A minibinder against an RlpA-like barrel from Tieghemiomyces parasiticus

The starting design, a 92-residue minibinder, laid its fourth strand along a loop of the target, the RlpA-like protein double-psi beta-barrel domain-containing protein of Tieghemiomyces parasiticus. Its second helix and the preceding loop covered an adjoining patch.

Target sequence: MTSILTPPIVAATKTVPAFRQEDHVMVGSCNIRCEPGSLWISLGSAEMQNPPNPNSNPKCGKLATVTFDGGPPLNLTITDTCDDCGHNGYAVAVSGAAAKALGPKFMALDRPDITYSINS

Starting design: MKKRKVRIFRSNDGLILLSHRRGKKIYVYNVEEDILHSIDFNTDNPEEEIEKILSKLGYSLEGEYEVEMEPNEEEYPPDQAYRLFKEAKKLL

Here is the predicted structure of the unmutated complex.
Amino acid sequence: MTSILTPPIVAATKTVPAFRQEDHVMVGSCNIRCEPGSLWISLGSAEMQNPPNPNSNPKCGKLATVTFDGGPPLNLTITDTCDDCGHNGYAVAVSGAAAKALGPKFMALDRPDITYSINS
Amino acid sequence: MKKRKVRIFRSNDGLILLSHRRGKKIYVYNVEEDILHSIDFNTDNPEEEIEKILSKLGYSLEGEYEVEMEPNEEEYPPDQAYRLFKEAKKLL
């Protein structure tokens, strides 16, 4: 019997500190225009591992699933690279709208930890 | 107060782009449209690369300013760049 299930490759989850971005129009390393109120995430440089043209990163436009404090998951579009954000290149930033969606406890903390995984 | 460098690029039509380097990343601000671009370069010479790109788009390097700002080390780096450009805009 051939298992039709190779063991699933579970996307690695990471718990890292998260910045919140103030709302303004931004075009990040993925060359995706981010309007105020949109739901996006900027991943650390160690996670992104940008090719020579960062616009070509296969993670661009994909979703990352974020949770905070055991709460419900939130899907954020990967649009940018968080250079110099710390945590050995794994700290992230979330859009202002994403921060509000994560809730008032998240908003009350300076640089709260979130848990993320990247959707395939 | 810290001094941060901002470069000014101007087109023949008078349009203005401001740029600021942070490591291998260049932030570019479109003054007229109020758009912040974050451009990653995989090189040790990102200022040379962005200058080549902007020149091909018709922008010439006009000058370089040092802008003094209160640092906020906890602020997300693109937000720091955005505030820097808003201060630099006042000098135009």
């Amino acid at each position: 019997m051939t298992s039709i299930l190779t063991p699933p490759i579970v996307a690695a989850t990471k718990t890292v500190p998260a910045f919140r971005q103030e709302d303004h129009v931004m075009v990040g390393s993925c060359n995706i225009r981010c309007e105020p109120g949109s739901l996006w995430i900027s991943l650390g440089s160690a996670e992104m591992q940008n090719p020579p043209n960062p616009n070509s990163n296969p993670k661009c436009g994909k979703l990352a699933t974020v949770t905070f404090d055991g709460g419900p998951p939130l899907n954020l579009t990967i649009t940018d690279t968080c250079d110099d954000c710390g945590h050995n290149g794994y700290a992230v930033a979330v859009s202002g709208a994403a921060a509000k969606a994560l809730g008032p406890k998240f908003m009350a903390l300076d640089r709260p930890d979130i848990t993320y995984s990247i959707n395939s | 107060m810290k001094k941060r460098k901002v470069r000014i690029f101007r087109s023949n039509d008078g349009l203005i782009l401001l740029s600021h380097r942070r490591g291998k990343k260049i932030y570019v601000y479109n003054v007229e449209e109020d758009i912040l671009h974050s451009i990653d370069f995989n090189t040790d010479n990102p200022e040379e690369e962005i200058e080549k790109i902007l020149s091909k788009l018709g922008y010439s390097l006009e000058g370089e300013y040092e802008v003094e700002m209160e640092p906020n080390e906890e602020e997300y780096p693109p937000d720091q760049a955005y505030r820097l450009f808003k201060e630099a805009k006042k000098l135009l």

In the strand, binder Leu36 and Ser38 made backbone hydrogen bonds along target Val25 to Val27. To one side, binder Arg22 and Lys25 formed salt bridges with a cluster of target aspartates. Binder residues Tyr76 to Asp79 and Tyr82 settled around target Phe19, Gln21, His24 and Cys85. Below, target residues are marked as such, and all others belong to the binder.

Structures and outcomes were computed, not measured: each change in binding reflects how a structure prediction model rated that variant's interface.

Trial 1 changed Lys25 to Arg and Glu73 to Asp. Lys25, on the third strand, paired with target Asp80 and Asp83 and hydrogen-bonded to the backbone of target Thr81, while loop residue Glu73 had no steady contact. The variant was predicted to bind far better and became the incumbent. Arg25 kept the salt bridge to target Asp80 and the backbone bond, but only packed against target Asp83, and Tyr76 lost a hydrogen bond to target Ser42. Arginine's broad, flat head may suit this acidic patch, though the contacts do not explain the gain and neither mutation was tested alone.

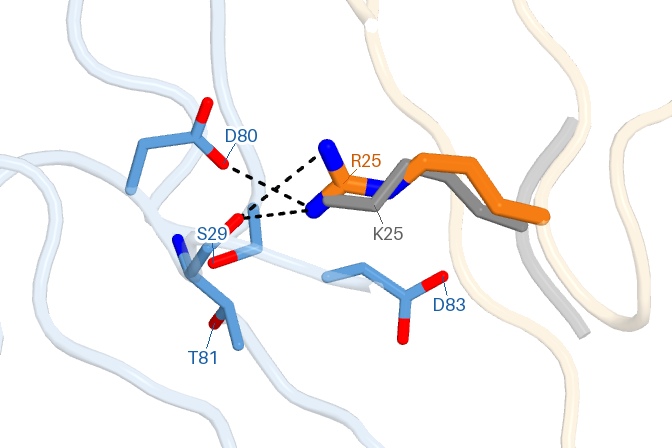
Lys25 to Arg near target Ser29, Asp80, Thr81 and Asp83, with the old side chain gray, the new one orange and target residues blue. Each close-up shows one of several predicted models, with close polar atoms joined by dashes; the text counts only contacts that most of the models share.

Trial 2 combined Arg22 to Lys with Glu74 to Asn. Arg22, on the second strand, formed a salt bridge with target Asp84, and loop residue Glu74 lay near the like charge of target Asp110. Predicted binding was reduced. Lys22 preserved the bridge, while Asn74 only grazed target Phe19, Asp110 and Arg111. Any relief of charge repulsion was apparently outweighed.

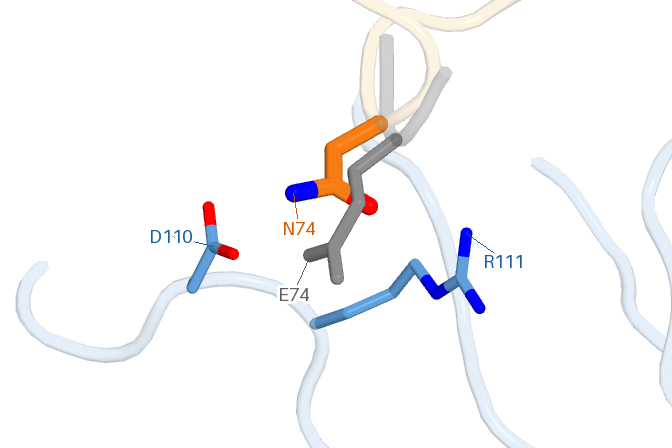
Glu74 to Asn beside target Asp110 and Arg111.

Trial 3 made Leu36 to Phe and Asn42 to Asp. The leucine rested against target His24 and Met26, and Asn42, in a loop, brushed target Pro52. The modelled interface deteriorated sharply. Both new residues kept those contacts, but Arg25 lost its packing against target Asp83, as did Pro78 against target Met26. The larger ring may have pushed its neighbours out of place, though the added charge could also have contributed.

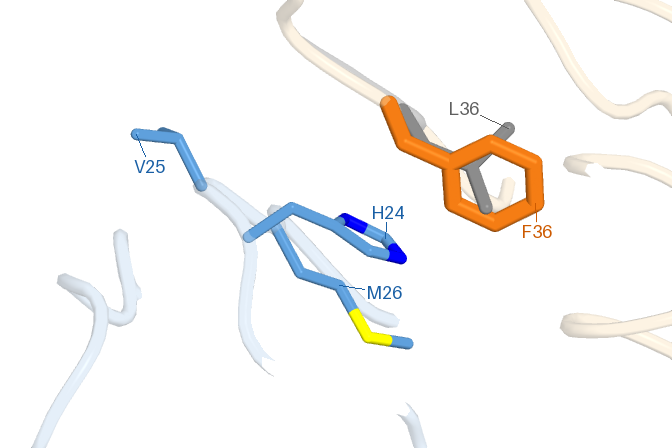
Leu36 to Phe with target His24, Val25 and Met26.

Trial 4 paired Arg22 to Asn, at the salt bridge to target Asp84, with Leu36 to Ile, over target His24 and Met26. This design was predicted to bind far more weakly and could not be placed reliably on the target. Asparagine cannot form a salt bridge, and isoleucine branches closer to the backbone than leucine, so either might have been responsible.

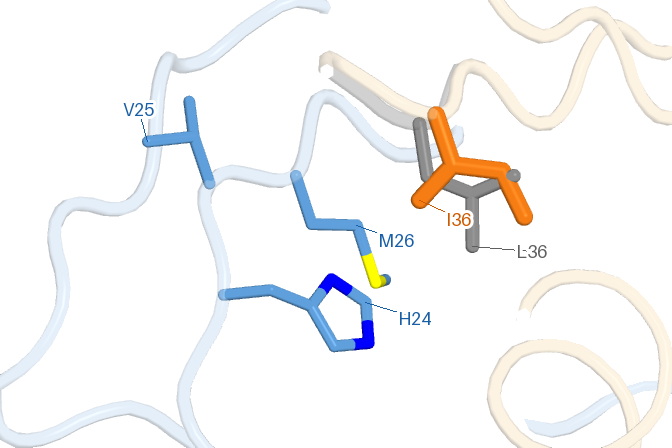
Leu36 to Ile beside target His24, Val25 and Met26.

Trial 5 changed Asp34 to Gln and Leu36 to Pro in the fourth strand. Asp34 hardly reached target Val25, whereas Leu36 bonded to the backbone of target Val25 and Val27. Predicted binding fell steeply, leaving no dependable model of the complex. Proline was the likelier cause, since it lacks the amide hydrogen used in strand pairing.

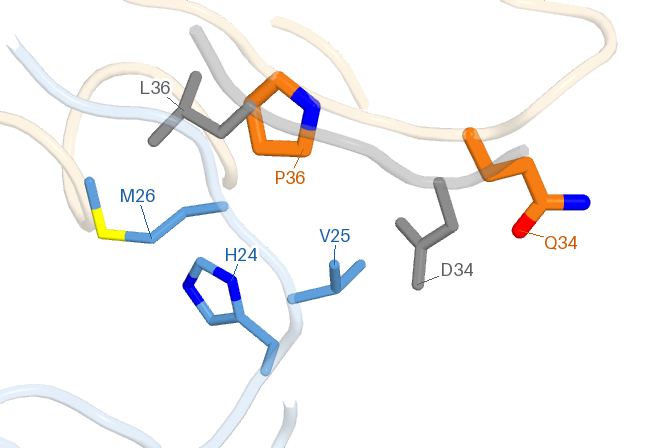
Leu36 to Pro and Asp34 to Gln with target His24, Val25 and Met26.

Trial 6 introduced Asn12 to Arg, in a loop without steady target contact, and Asp40 to Asn, at a fourth-strand position near target Asp83. The variant was predicted to bind much worse, and its placement was uncertain. Neutralizing an acid beside another acid would ordinarily seem helpful, so the contacts offer no explanation.

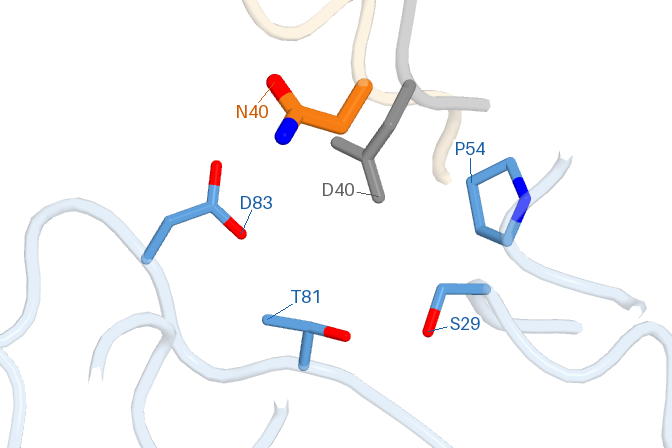
Asp40 to Asn among target Ser29, Pro54, Thr81 and Asp83.

Trial 7 took Ile35 to Asn and Glu74 to Asp. Ile35 leaned from the fourth strand onto target Val25, and Glu74 neighboured target Asp110. The modelled interface deteriorated greatly, with no convincing binding arrangement. A polar amide probably made a poor partner for the valine, although shortening the acid may also have mattered.

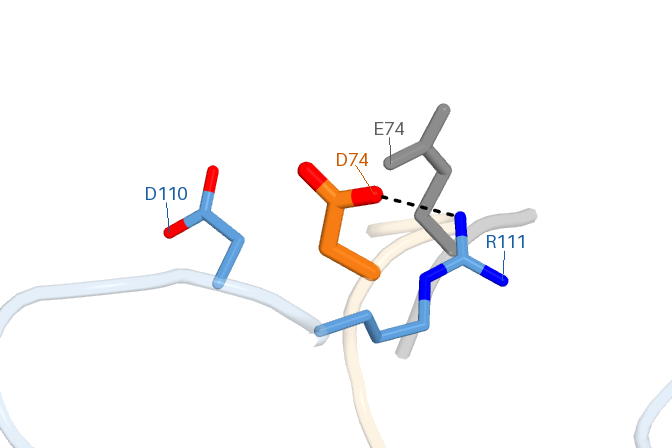
Glu74 to Asp near target Asp110 and Arg111.

Trial 8 tested Tyr65 to Met on the fifth strand, where the tyrosine had no persistent contact with the target. Predicted binding was reduced. Methionine had none either, so the effect was presumably indirect, perhaps through the binder's own packing.

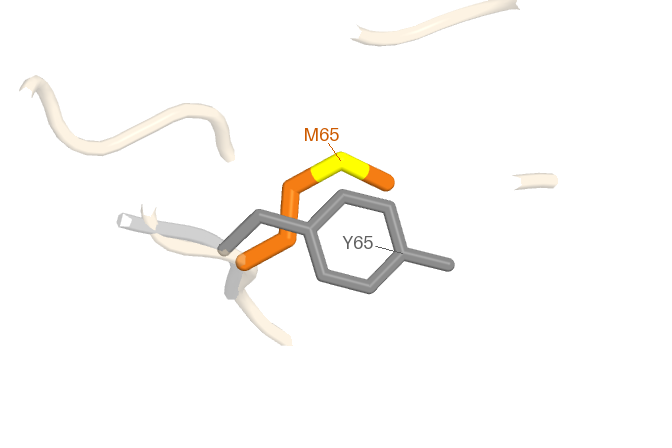
Tyr65 to Met, with no target residue close enough to draw.

Trial 9 joined Glu33 to Gln with Tyr82 to Asp. Loop residue Glu33 skimmed target Arg33, while Tyr82, in the second helix, lay against target His24. The pair was predicted to bind far more weakly, and no trustworthy pose emerged. Losing the ring against the histidine seems the more plausible cause, given how marginal the other contact was.

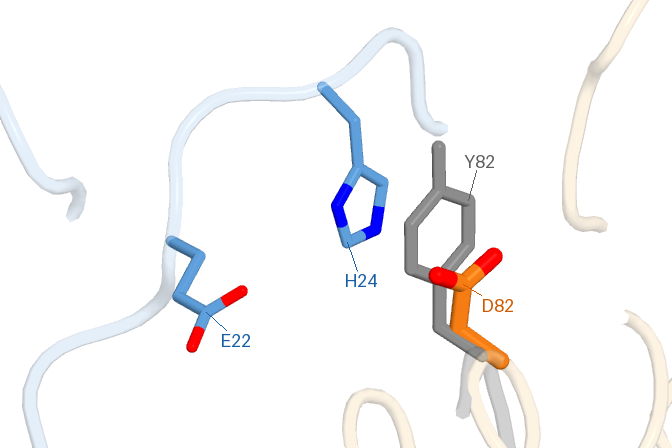
Tyr82 to Asp beside target Glu22 and His24.

Trial 10 changed Asp79 to Lys. This second-helix aspartate packed against target Gln21 and Glu22 and hydrogen-bonded to the latter's backbone, despite their matching charges. Predicted binding dropped sharply. Lys79 scarcely reached either residue, and packing was also lost between Leu36 and target Met26 and between Arg25 and target Asp83. A short hydrogen-bond acceptor apparently mattered more here than complementary charge.

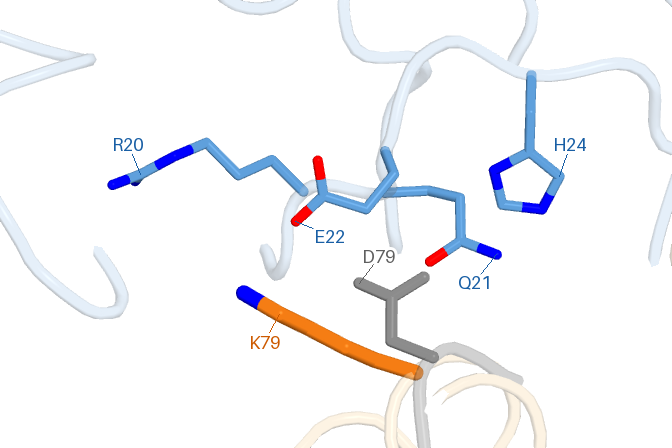
Asp79 to Lys with target Arg20, Gln21, Glu22 and His24.

Trial 11 made Leu36 to Phe and Tyr82 to Phe, altering two residues that touched target His24. The variant was predicted to bind far worse, without a reliable placement. Phe36 had now appeared in two large losses, suggesting a poor fit, but a role for the tyrosine hydroxyl could not be excluded.

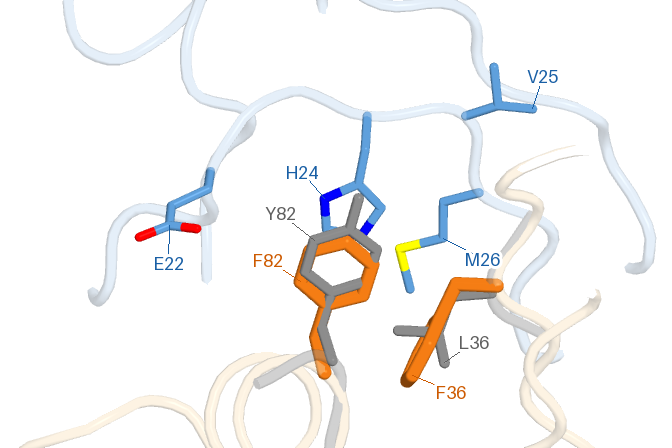
Leu36 to Phe and Tyr82 to Phe around target Glu22, His24, Val25 and Met26.

Trial 12 tested Asp34 to Ser, at the glancing contact with target Val25. The modelled interface deteriorated. Serine touched the valine just as lightly, but Asp79 lost its bond to the backbone of target Glu22, and Asp40 no longer lay close to target Asp83. A subtle change in seating may have been responsible.

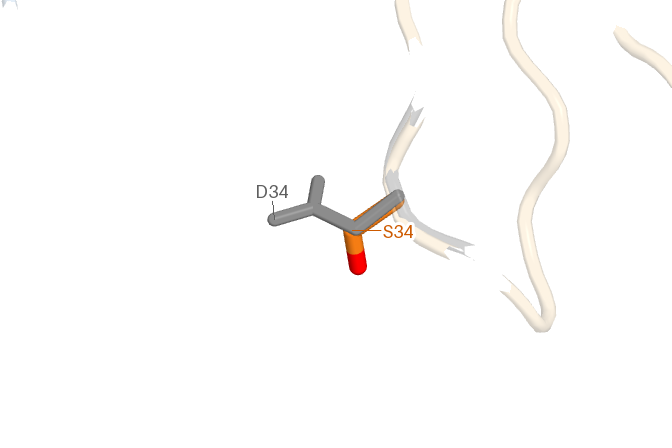
Asp34 to Ser, with no target residue near enough to be shown.

Trial 13 changed Asp40 to Phe, replacing the acid near target Asp83. Predicted binding was greatly reduced. The binder shifted, with Phe40 bonding through its backbone to target Val27 and packing against target Gly28, Ser29 and Pro54. Arg25 traded packing for a salt bridge with target Asp83, and Asn42 bonded to target Asn53, but Ile35 and Leu36 lost their hold on target Val25. Accommodating the ring seems to have pulled the strand from its original pairing.

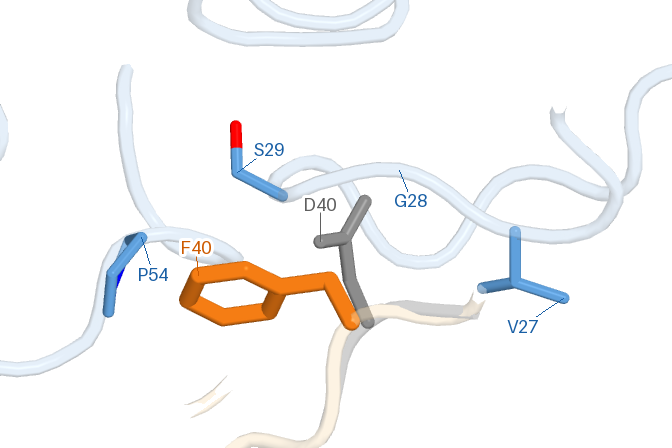
Asp40 to Phe near target Val27, Gly28, Ser29 and Pro54, with the old binder laid onto the new pose.

Trial 14 combined Ile35 to Val with Ser38 to Ala. Ile35 touched target Val25, and Ser38 paired with the backbone of target Val27. The design was predicted to bind more tightly, and both mutations joined Arg25 and Asp73 in the incumbent. The two contacts persisted, and Asp79 gained a hydrogen bond to target His24. Compact, nonpolar side chains may have let the strand sit more comfortably, though their contributions could not be separated.

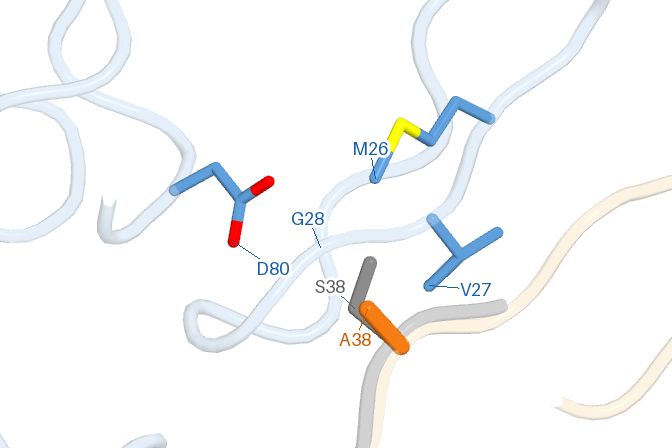
Ser38 to Ala with target Met26, Val27, Gly28 and Asp80.

Trial 15 made Val35 to Leu and Asn42 to Asp. The valine rested on target Val25, while Asn42 now had no steady contact. Predicted binding was reduced. Leu35 reached target Met26 as well, and Asp42 brushed target Pro52. Either the longer side chain fitted less well or the extra negative charge was unwelcome.

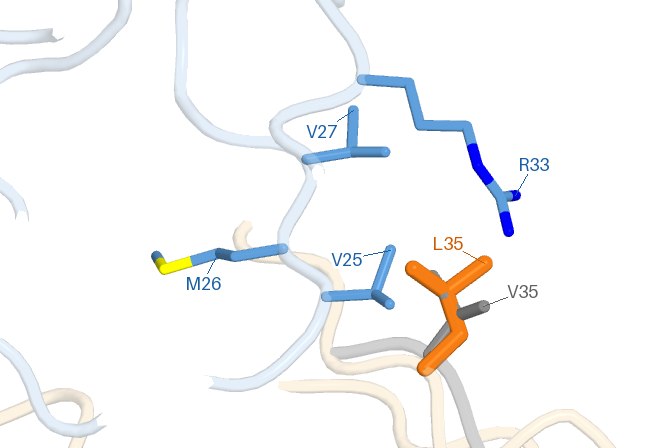
Val35 to Leu among target Val25, Met26, Val27 and Arg33.

Trial 16 changed Tyr76 to Ser in the loop before the second helix, where the ring contacted target Phe19, Gln21, Cys82, Cys85 and Ala93. The modelled interface improved, making this the incumbent. Ser76 stayed against target Phe19 and hydrogen-bonded to target Gln21. Glu74 gained packing against target Asp110, and Pro78 against target Gln21, although Asp79 lost its bond to target His24. The small polar residue probably allowed the surrounding segment to settle closer.

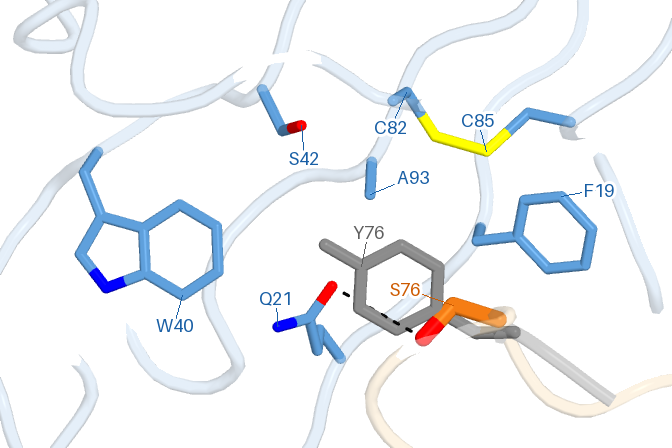
Tyr76 to Ser with target Phe19, Gln21, Trp40, Ser42, Cys82, Cys85 and Ala93.

Trial 17 tested Glu75 to Gln, at a loop position that grazed target Phe19. Predicted binding was essentially unchanged, and the incumbent stayed. Gln75 lightly touched target Phe19 and Glu22, and Arg83 formed a salt bridge with that glutamate. The charge at this peripheral position seemed to matter little.

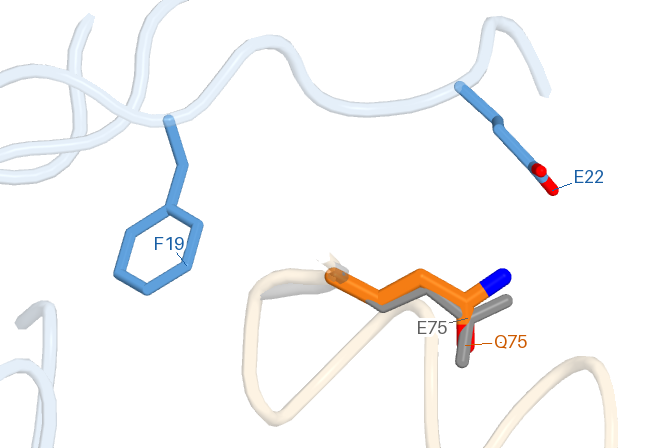
Glu75 to Gln near target Phe19 and Glu22.

Trial 18 paired Ala38 to Thr with Asp73 to Gln. Ala38 bonded to the backbone of target Val27, and Asp73 skimmed target Phe19 and Arg111. The variant was predicted to bind more weakly. Thr38 added hydrogen bonds to the backbone of target Val27 and Ser29 and packed against target Gly28, while Gln73 kept the same faint contacts. Arg25, however, lost its packing against target Asp83, so threonine's bulk may have cost more than its bonds returned, though it was not tested alone.

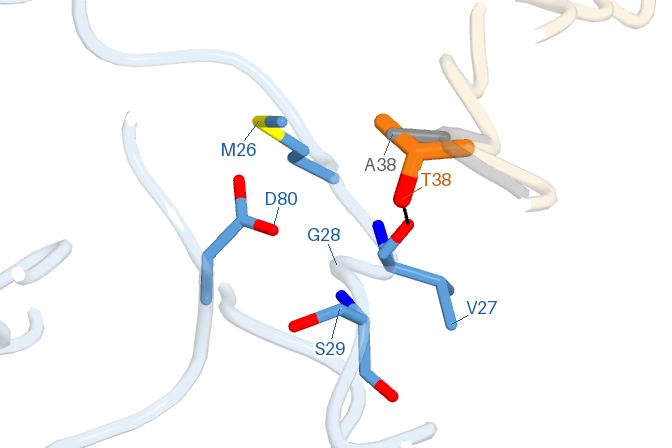
Ala38 to Thr beside target Met26, Val27, Gly28, Ser29 and Asp80.

Trial 19 changed Val35 to Gln, at the contact with target Val25. The modelled interface deteriorated. Gln35 kept that contact and added a hydrogen bond to target Arg33, which probably did not compensate for replacing a compact hydrophobic group with a flexible polar one.

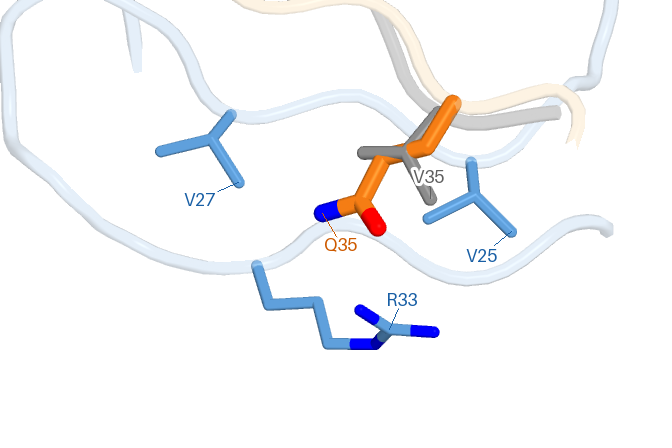
Val35 to Gln with target Val25, Val27 and Arg33.

The best design overall came from trial 16 and carried Lys25 to Arg, Ile35 to Val, Ser38 to Ala, Glu73 to Asp and Tyr76 to Ser. It was predicted to bind far better than the start, with a confidently modelled interface.

Final design: MKKRKVRIFRSNDGLILLSHRRGKRIYVYNVEEDVLHAIDFNTDNPEEEIEKILSKLGYSLEGEYEVEMEPNDEESPPDQAYRLFKEAKKLL

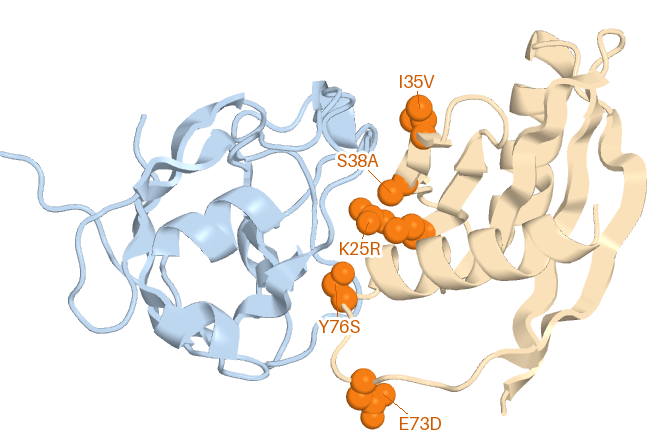
The whole final complex, with the target pale blue, the binder pale orange and side chains that differ from the start as orange spheres.

Against this target, the predictions favored a binder strand paired with the backbone of target Val25 and Val27 and carrying modest nonpolar side chains: valine at 35, leucine at 36 over target His24 and Met26, and alanine at 38. Beside it, they favored arginines at 22 and 25, facing target Asp84 and Asp80 respectively. Most of these preferences rested on paired mutations, as did the case for keeping Tyr82 against target His24. Single mutations gave firmer support to a small polar residue at 76, beside target Phe19 and Gln21, and to aspartate at 79, bonded to the backbone of target Glu22.

The predictions disfavored polar residues at 35, phenylalanine at 40, and every design that replaced Leu36. Removing apparent charge clashes at 40, 74 or 79 never improved predicted binding, and added contacts were a poor guide when they came at the expense of the strand pairing or the packing around it.